# Substitutions in a minibinder against UvsY

The target is UvsY from Eurybiavirus, possibly a single domain of it: MNLETLNDMWEKDSQLNDEKLDHDSLAIPKLHAKYLRLYNNFTTLRDQAELDVKRTYRDRWEYYTGKSEKPFPMKLIKTDVAIYLEADQEYQKSVLKAKYLNQMVESIKTILSAINNRSFHIKNAVEFAKFLKGYEI

The starting binder has 84 residues: MSPENRREFERLRREYQRLKKRLPPGARIRAIWRGPHEATVTVELELPDGSVAGEFTFDANDPDVLVLMARATVELARRYLASQ

This is the structural model for those sequences.
Amino acid sequence: MNLETLNDMWEKDSQLNDEKLDHDSLAIPKLHAKYLRLYNNFTTLRDQAELDVKRTYRDRWEYYTGKSEKPFPMKLIKTDVAIYLEADQEYQKSVLKAKYLNQMVESIKTILSAINNRSFHIKNAVEFAKFLKGYEI
Amino acid sequence: MSPENRREFERLRREYQRLKKRLPPGARIRAIWRGPHEATVTVELELPDGSVAGEFTFDANDPDVLVLMARATVELARRYLASQ
Repeated sequence: MNLETLNDMWEKDSQLNDEKLDHDSLAIPKLHAKYLRLYNNFTTLRDQAELDVKRTYRDRWEYYTGKSEKPFPMKLIKTDVAIYLEADQEYQKSVLKAKYLNQMVESIKTILSAINNRSFHIKNAVEFAKFLKGYEI
Repeated sequence: MSPENRREFERLRREYQRLKKRLPPGARIRAIWRGPHEATVTVELELPDGSVAGEFTFDANDPDVLVLMARATVELARRYLASQ
């Protein structure tokens, strides 16, 4: 799943049918479970990718400081090592992956918040209808 | 809802049931929910001829919106009856 697929899925799921608000209310637990499962899955993937950033940083640091099996062919002074690390393609790839997965997590969190707000409003509408009818508890 | 607001909500429910009996047949309290952006709820007293005798509008996301709506309900009924 990518951001485009997530956005397409939410665009479809966020539609309200004014004629079927009772069906929309009953669908809220299913919508919440669907996106909560996605949130938990992508949170795990994001956390793993963040650890991979740290591992890749160490592995490329060993490469540029001559401590790997096939080290960087040039001797670098300490200040130059940082320049090479920041530009390292494997390091940059790991950082970009972690940033993308974090964007997925934040997007799903926003969707869950929107679902929660809808649930709160419907719950209050039901309770107020009971109030008007005189139902206790 | 806080325990204090819950007790008030239940008191207001009973008060409205008493006031409701004194309203014209066909008069009703309506709640009109608008959103999701800048979500509001409007509580209005609709008379039997379809005219609106009064209304109050609240933030639908207010944690206390139910007790606010209950207060508005009783107030609208009281104001109408006092004007008779």

The site centres on a target helix bearing His121, Phe128, Phe131 and Leu132, and the tail that follows. The binder's two helices surround Phe131, while its strands and second helix meet Phe128. All structures and binding outcomes here are computed, not measured.

## Pro36Ala + Glu38Lys

With Pro36Ala + Glu38Lys, predicted binding is enhanced over the start. In a binder loop, Pro36 has no stable contact, whereas Ala36 touches target Glu11 and hydrogen-bonds through its backbone to target Trp10. Removing proline's ring may let the backbone adjust. Position 38 stays unengaged. This design becomes the running best.

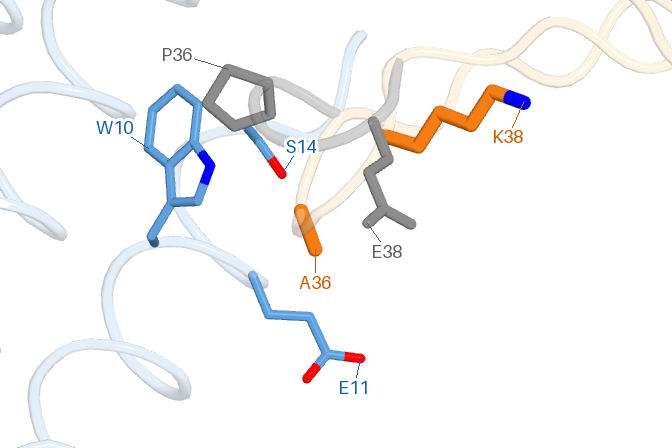
Pro36Ala + Glu38Lys near target Trp10, Glu11 and Ser14, with the old binder overlaid on the new pose, old side chains gray, new ones orange and target residues blue. Dashes in these pictures mark polar contacts in a single prediction; the text counts only contacts that most of the models share.

## Gly35Ser + His37Gly

If Gly35Ser + His37Gly is applied, binding is expected to rise. Binder position 35 keeps its backbone hydrogen bond to target Trp10, and position 37 has no lasting contact either way, so the contacts leave the gain unexplained. Both substitutions carry forward.

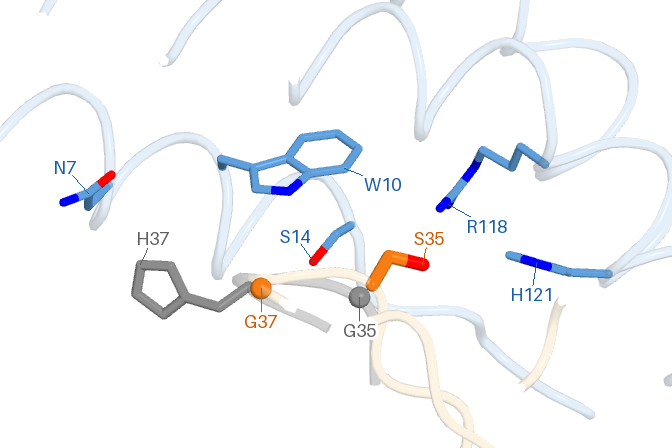
Gly35Ser + His37Gly near target Trp10, Ser14 and His121.

## Ile29Phe + Ala60Arg

Consider Ile29Phe + Ala60Arg, which greatly worsens predicted binding. On the binder's first strand, Phe29 keeps target Leu132 but loses Phe128. Binder loop residue Arg60 adds a hydrogen bond to target His121, yet binder Trp33 loses target His121 and Leu16, possibly through crowding. The running best stands.

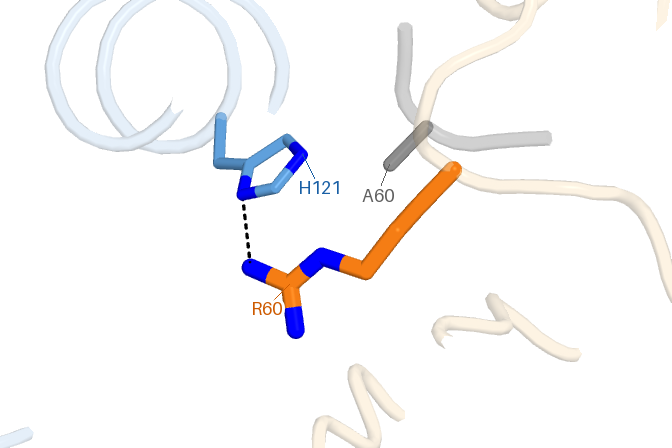
Ala60Arg beside target His121.

## Tyr16Val + Asp62Glu

With Tyr16Val + Asp62Glu, modelled binding is preserved. On the binder's first helix, the smaller Val16 retains target Phe131 but no longer reaches Leu132, suggesting that this contact is dispensable. Either acid at binder position 62 only grazes target Phe120. Neither substitution is kept.

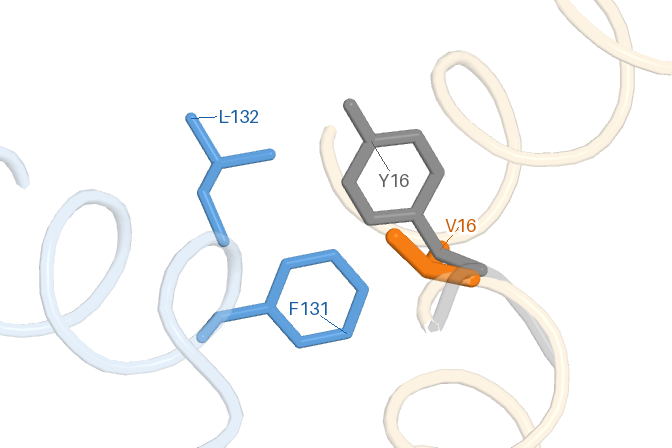
Tyr16Val beside target Phe131 and Leu132.

## Arg13Leu + Ser35Leu

Applying Arg13Leu + Ser35Leu raises predicted binding. Binder Leu13 still lies against target Phe131, Gly134 and Glu136, without arginine's hydrogen bond and salt bridge. Binder Leu35 trades the backbone bond to target Trp10 for packing against target Leu16 and His121, plausibly burying more nonpolar surface. Both join the running best.

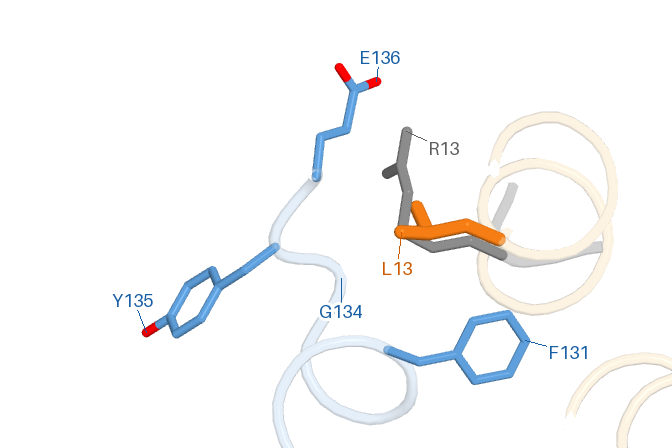
Arg13Leu with target Phe131, Gly134, Tyr135 and Glu136.

## Ala36Gln + Leu66His

Consider Ala36Gln + Leu66His, which weakens computed binding. Binder Gln36 keeps the backbone bond to target Trp10 but loses Glu11. On the binder's second helix, Leu66 rests against target Glu127 and Phe128, while the more polar His66 merely brushes Asn124. Either loss could matter, and the pair is dropped.

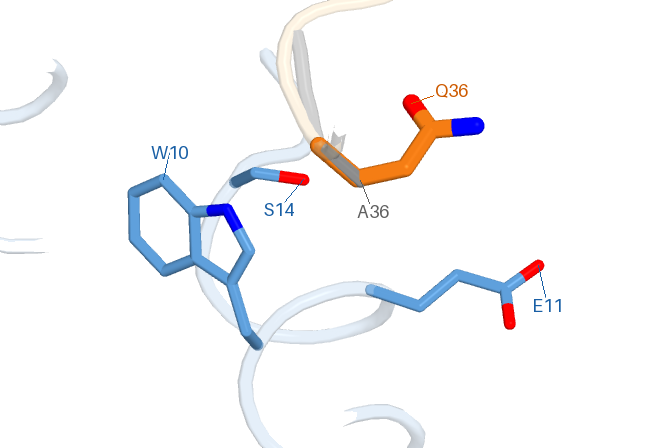
Ala36Gln near target Trp10, Glu11 and Ser14.

## Tyr16Asp + Gln17Lys

In the Tyr16Asp + Gln17Lys design, predicted binding holds. Binder Asp16 touches target Phe131 but not Leu132. Binder Lys17 replaces glutamine's hydrogen bonds to the backbone of those residues with one to target Gly134, and binder Ala36 gains a backbone bond to target Ser14. These exchanges may balance out. The running best is unchanged.

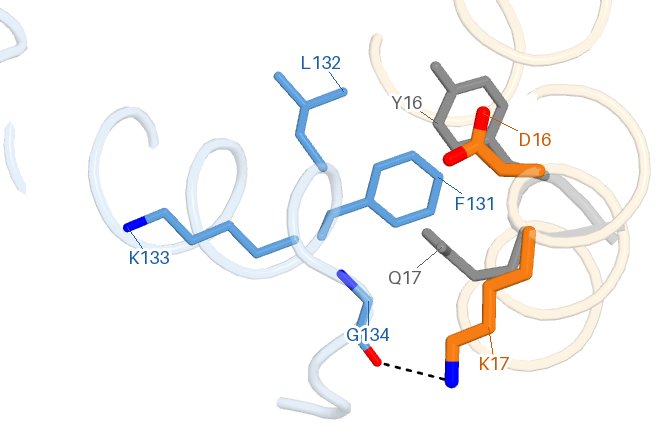
Tyr16Asp + Gln17Lys along target Phe131 to Gly134.

## Trp33Leu + Asn61His

If Trp33Leu + Asn61His is applied, binding is expected to fall sharply. On the binder's first strand, Trp33 spans target Leu16, His121, Asn124 and Ala125; leucine reaches only His121. Binder His61 contacts target Asn117 and His121 without asparagine's hydrogen bond, and binder Leu35 loses its packing. Removing the broad indole ring is a likely cause, though not isolated. Neither substitution is kept.

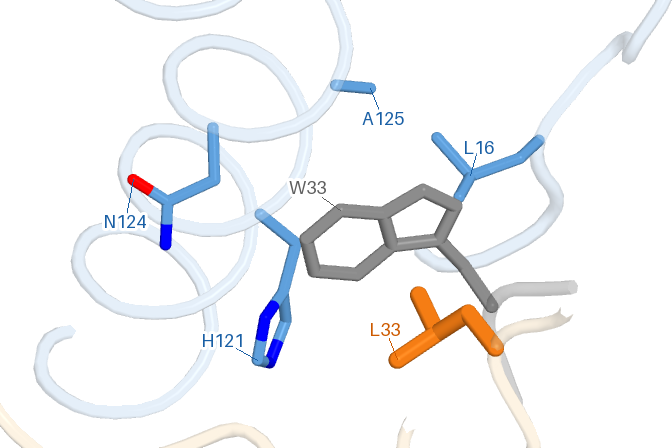
Trp33Leu with target Leu16, His121, Asn124 and Ala125.

## Leu13Arg + Ile29Phe

Consider Leu13Arg + Ile29Phe, which leaves predicted binding about level. Binder Arg13 restores the salt bridge to target Glu136 and the bond to Gly134's backbone, while binder Phe29 again loses target Phe128. Unless these effects cancel, this points to Ala60Arg in Phe29's earlier pairing, and to Leu35 in the gain shared with Leu13. The running best stays.

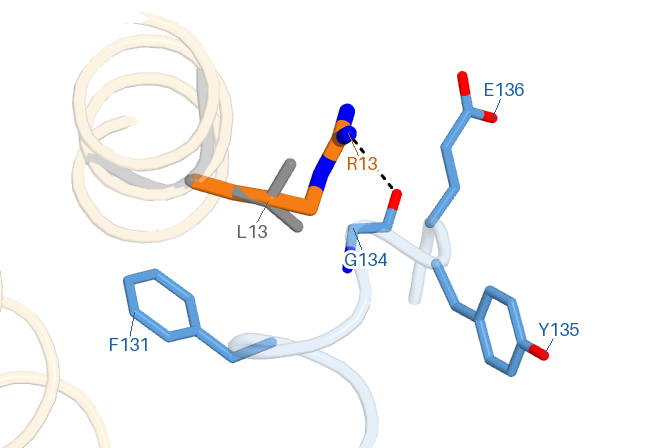
Leu13Arg with target Phe131, Gly134, Tyr135 and Glu136.

## Met1Glu + Asn61Ile

With Met1Glu + Asn61Ile, computed binding is maintained. The binder's first residue loses a marginal contact with target Ile137. Binder Ile61, lacking a polar side chain, gives up the hydrogen bond to target His121 and only skims that area, so the bond appears optional. The pair is not adopted.

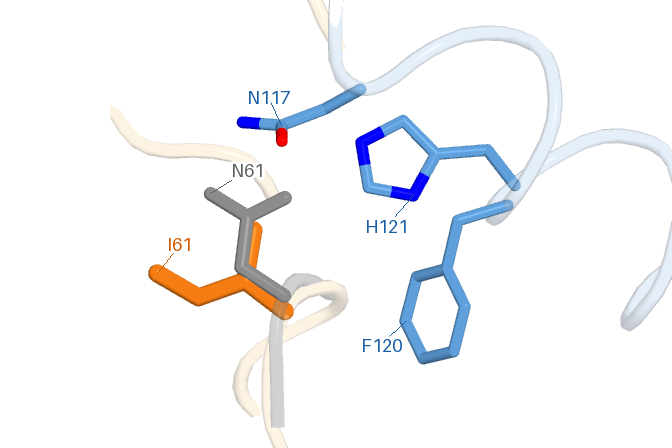
Asn61Ile near target Asn117, Phe120 and His121.

## Tyr16Leu + Ala60Leu

Applying Tyr16Leu + Ala60Leu lowers predicted binding. Binder Leu16 keeps target Phe131 and Leu132, but neighbouring Gln17 loses its bonds to their backbone. Binder Leu60 sits against target His121, which alanine hardly reaches. Since designs with valine or aspartate at binder position 16 hold level, bulk at 60 is the likelier cause. Both substitutions are discarded.

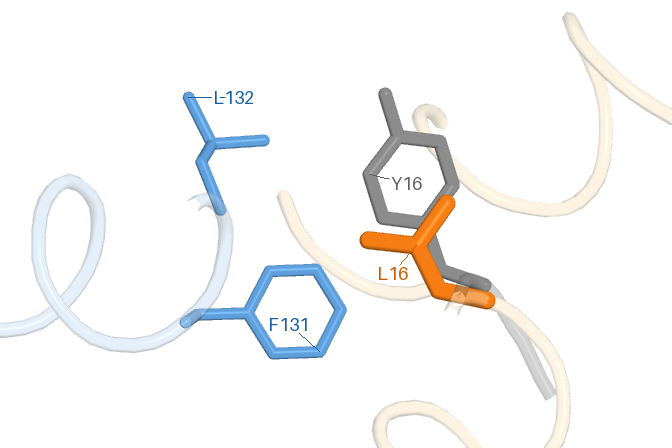
Tyr16Leu beside target Phe131 and Leu132.

## Ala31Val + Ala36Leu

Consider Ala31Val + Ala36Leu, which worsens modelled binding. Binder Val31 still meets target Phe128, but binder Ile29 and Val43 lose it, as though the branched side chain holds the ring away from the strands. Binder Leu36 touches target Trp10 and Glu11 without the backbone hydrogen bond. Both alanines stay.

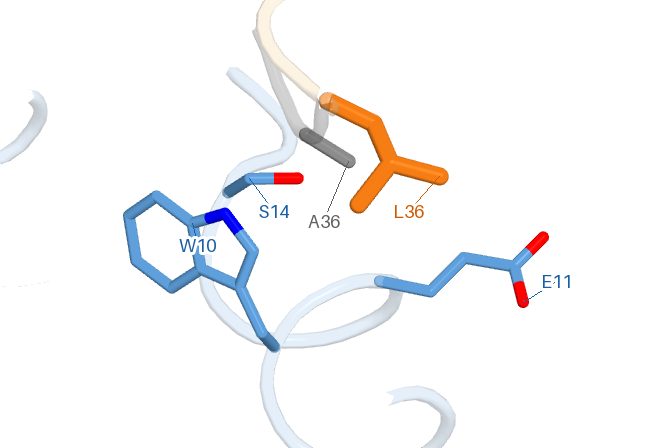
Ala36Leu near target Trp10, Glu11 and Ser14.

## Phe9Glu + Tyr16Phe

With Phe9Glu + Tyr16Phe, predicted binding is preserved. On the binder's first helix, Glu9 keeps target Ile137 but loses Phe131, while Phe16 packs as tyrosine does. Binder Gln17 again loses its bonds to the target backbone, suggesting that they are not essential. The running best is retained.

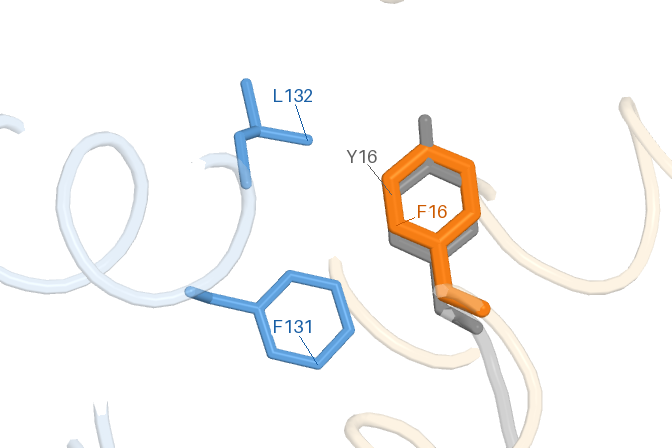
Tyr16Phe beside target Phe131 and Leu132.

## Ile29Tyr + Val65Tyr

If Ile29Tyr + Val65Tyr is applied, binding is expected to go down. Binder Tyr29 loses target Phe128, and position 65, on the binder's second helix, shifts from target Phe120 to Asn124. Binder Leu12 also loses target Phe131, so the larger rings may disturb the wider fit. Neither carries forward.

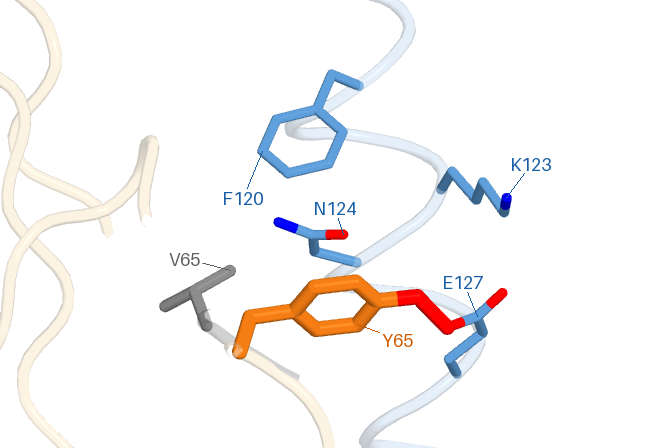
Val65Tyr with target Phe120, Lys123, Asn124 and Glu127.

## Ile29Met + Ala60Lys

Consider Ile29Met + Ala60Lys, which severely weakens predicted binding. Binder Met29 keeps only target Leu132. Binder Lys60 lies against target His121, which binder Trp33 and Leu35 both lose. This echoes Arg60 and suggests that long side chains here compete for His121. The pair is dropped.

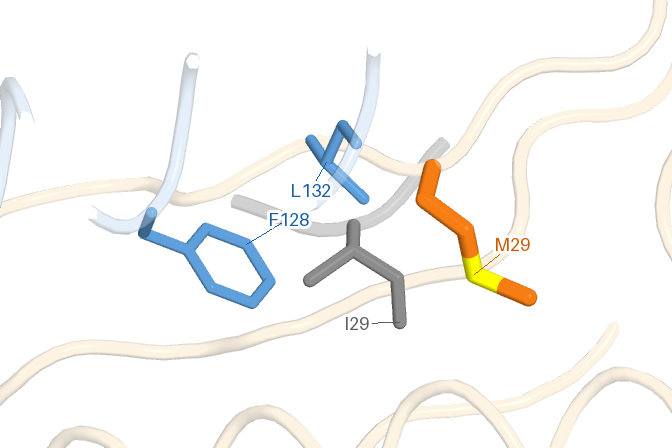
Ile29Met beside target Phe128 and Leu132.

## Arg6Lys + Leu66Phe

With Arg6Lys + Leu66Phe, computed binding is about unchanged. Binder Lys6 loses a faint contact with target Ile137. Binder Phe66 keeps target Glu127 and Phe128 and adds Phe131 and Ile137, but the wider contact brings no evident benefit. Neither substitution is adopted.

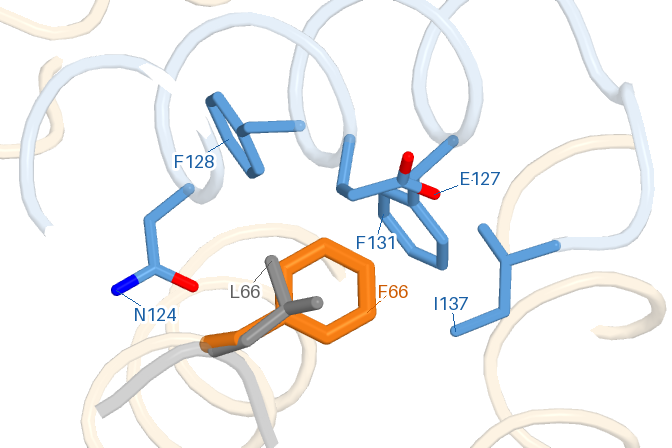
Leu66Phe with target Glu127, Phe128, Phe131 and Ile137.

## Arg13Leu + Gly35Leu + Pro36Ala + His37Gly + Glu38Lys

The overall best design carries these substitutions. It is predicted to bind far better than the start, with a confidently modelled interface.

Its sequence is: MSPENRREFERLLREYQRLKKRLPPGARIRAIWRLAGKATVTVELELPDGSVAGEFTFDANDPDVLVLMARATVELARRYLASQ

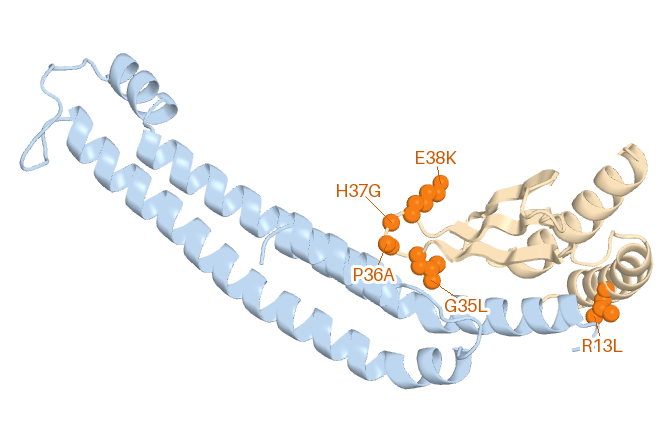
The final complex, with the target pale blue, the binder pale orange and side chains that differ from the start as orange spheres.

## What UvsY wants from a binder

The predictions favor largely nonpolar cover for the target helix. Binder Ile29, Ala31, Val43, Leu66 and Met69 enclose target Phe128, with a small residue apparently preferred at 31 and a hydrophobic one at 66. Binder positions 9, 12, 13, 16, 70 and 73 surround target Phe131; of these, 9, 13 and 16 tolerate even charged residues in some pairings.

At target Leu16 and His121, the predictions favor a broad aromatic at binder position 33 and leucine at 35. Beside them, binder Ala36 offers its backbone to target Trp10. Hydrogen bonds from binder Gln17 and Asn61 seem less important than this packing.

Because substitutions come in pairs, these preferences remain inferences. The predictions argue most against shrinking binder Trp33 or enlarging Ala60, particularly to arginine or lysine, and more tentatively against crowding the binder's pocket for target Phe128 or making it polar.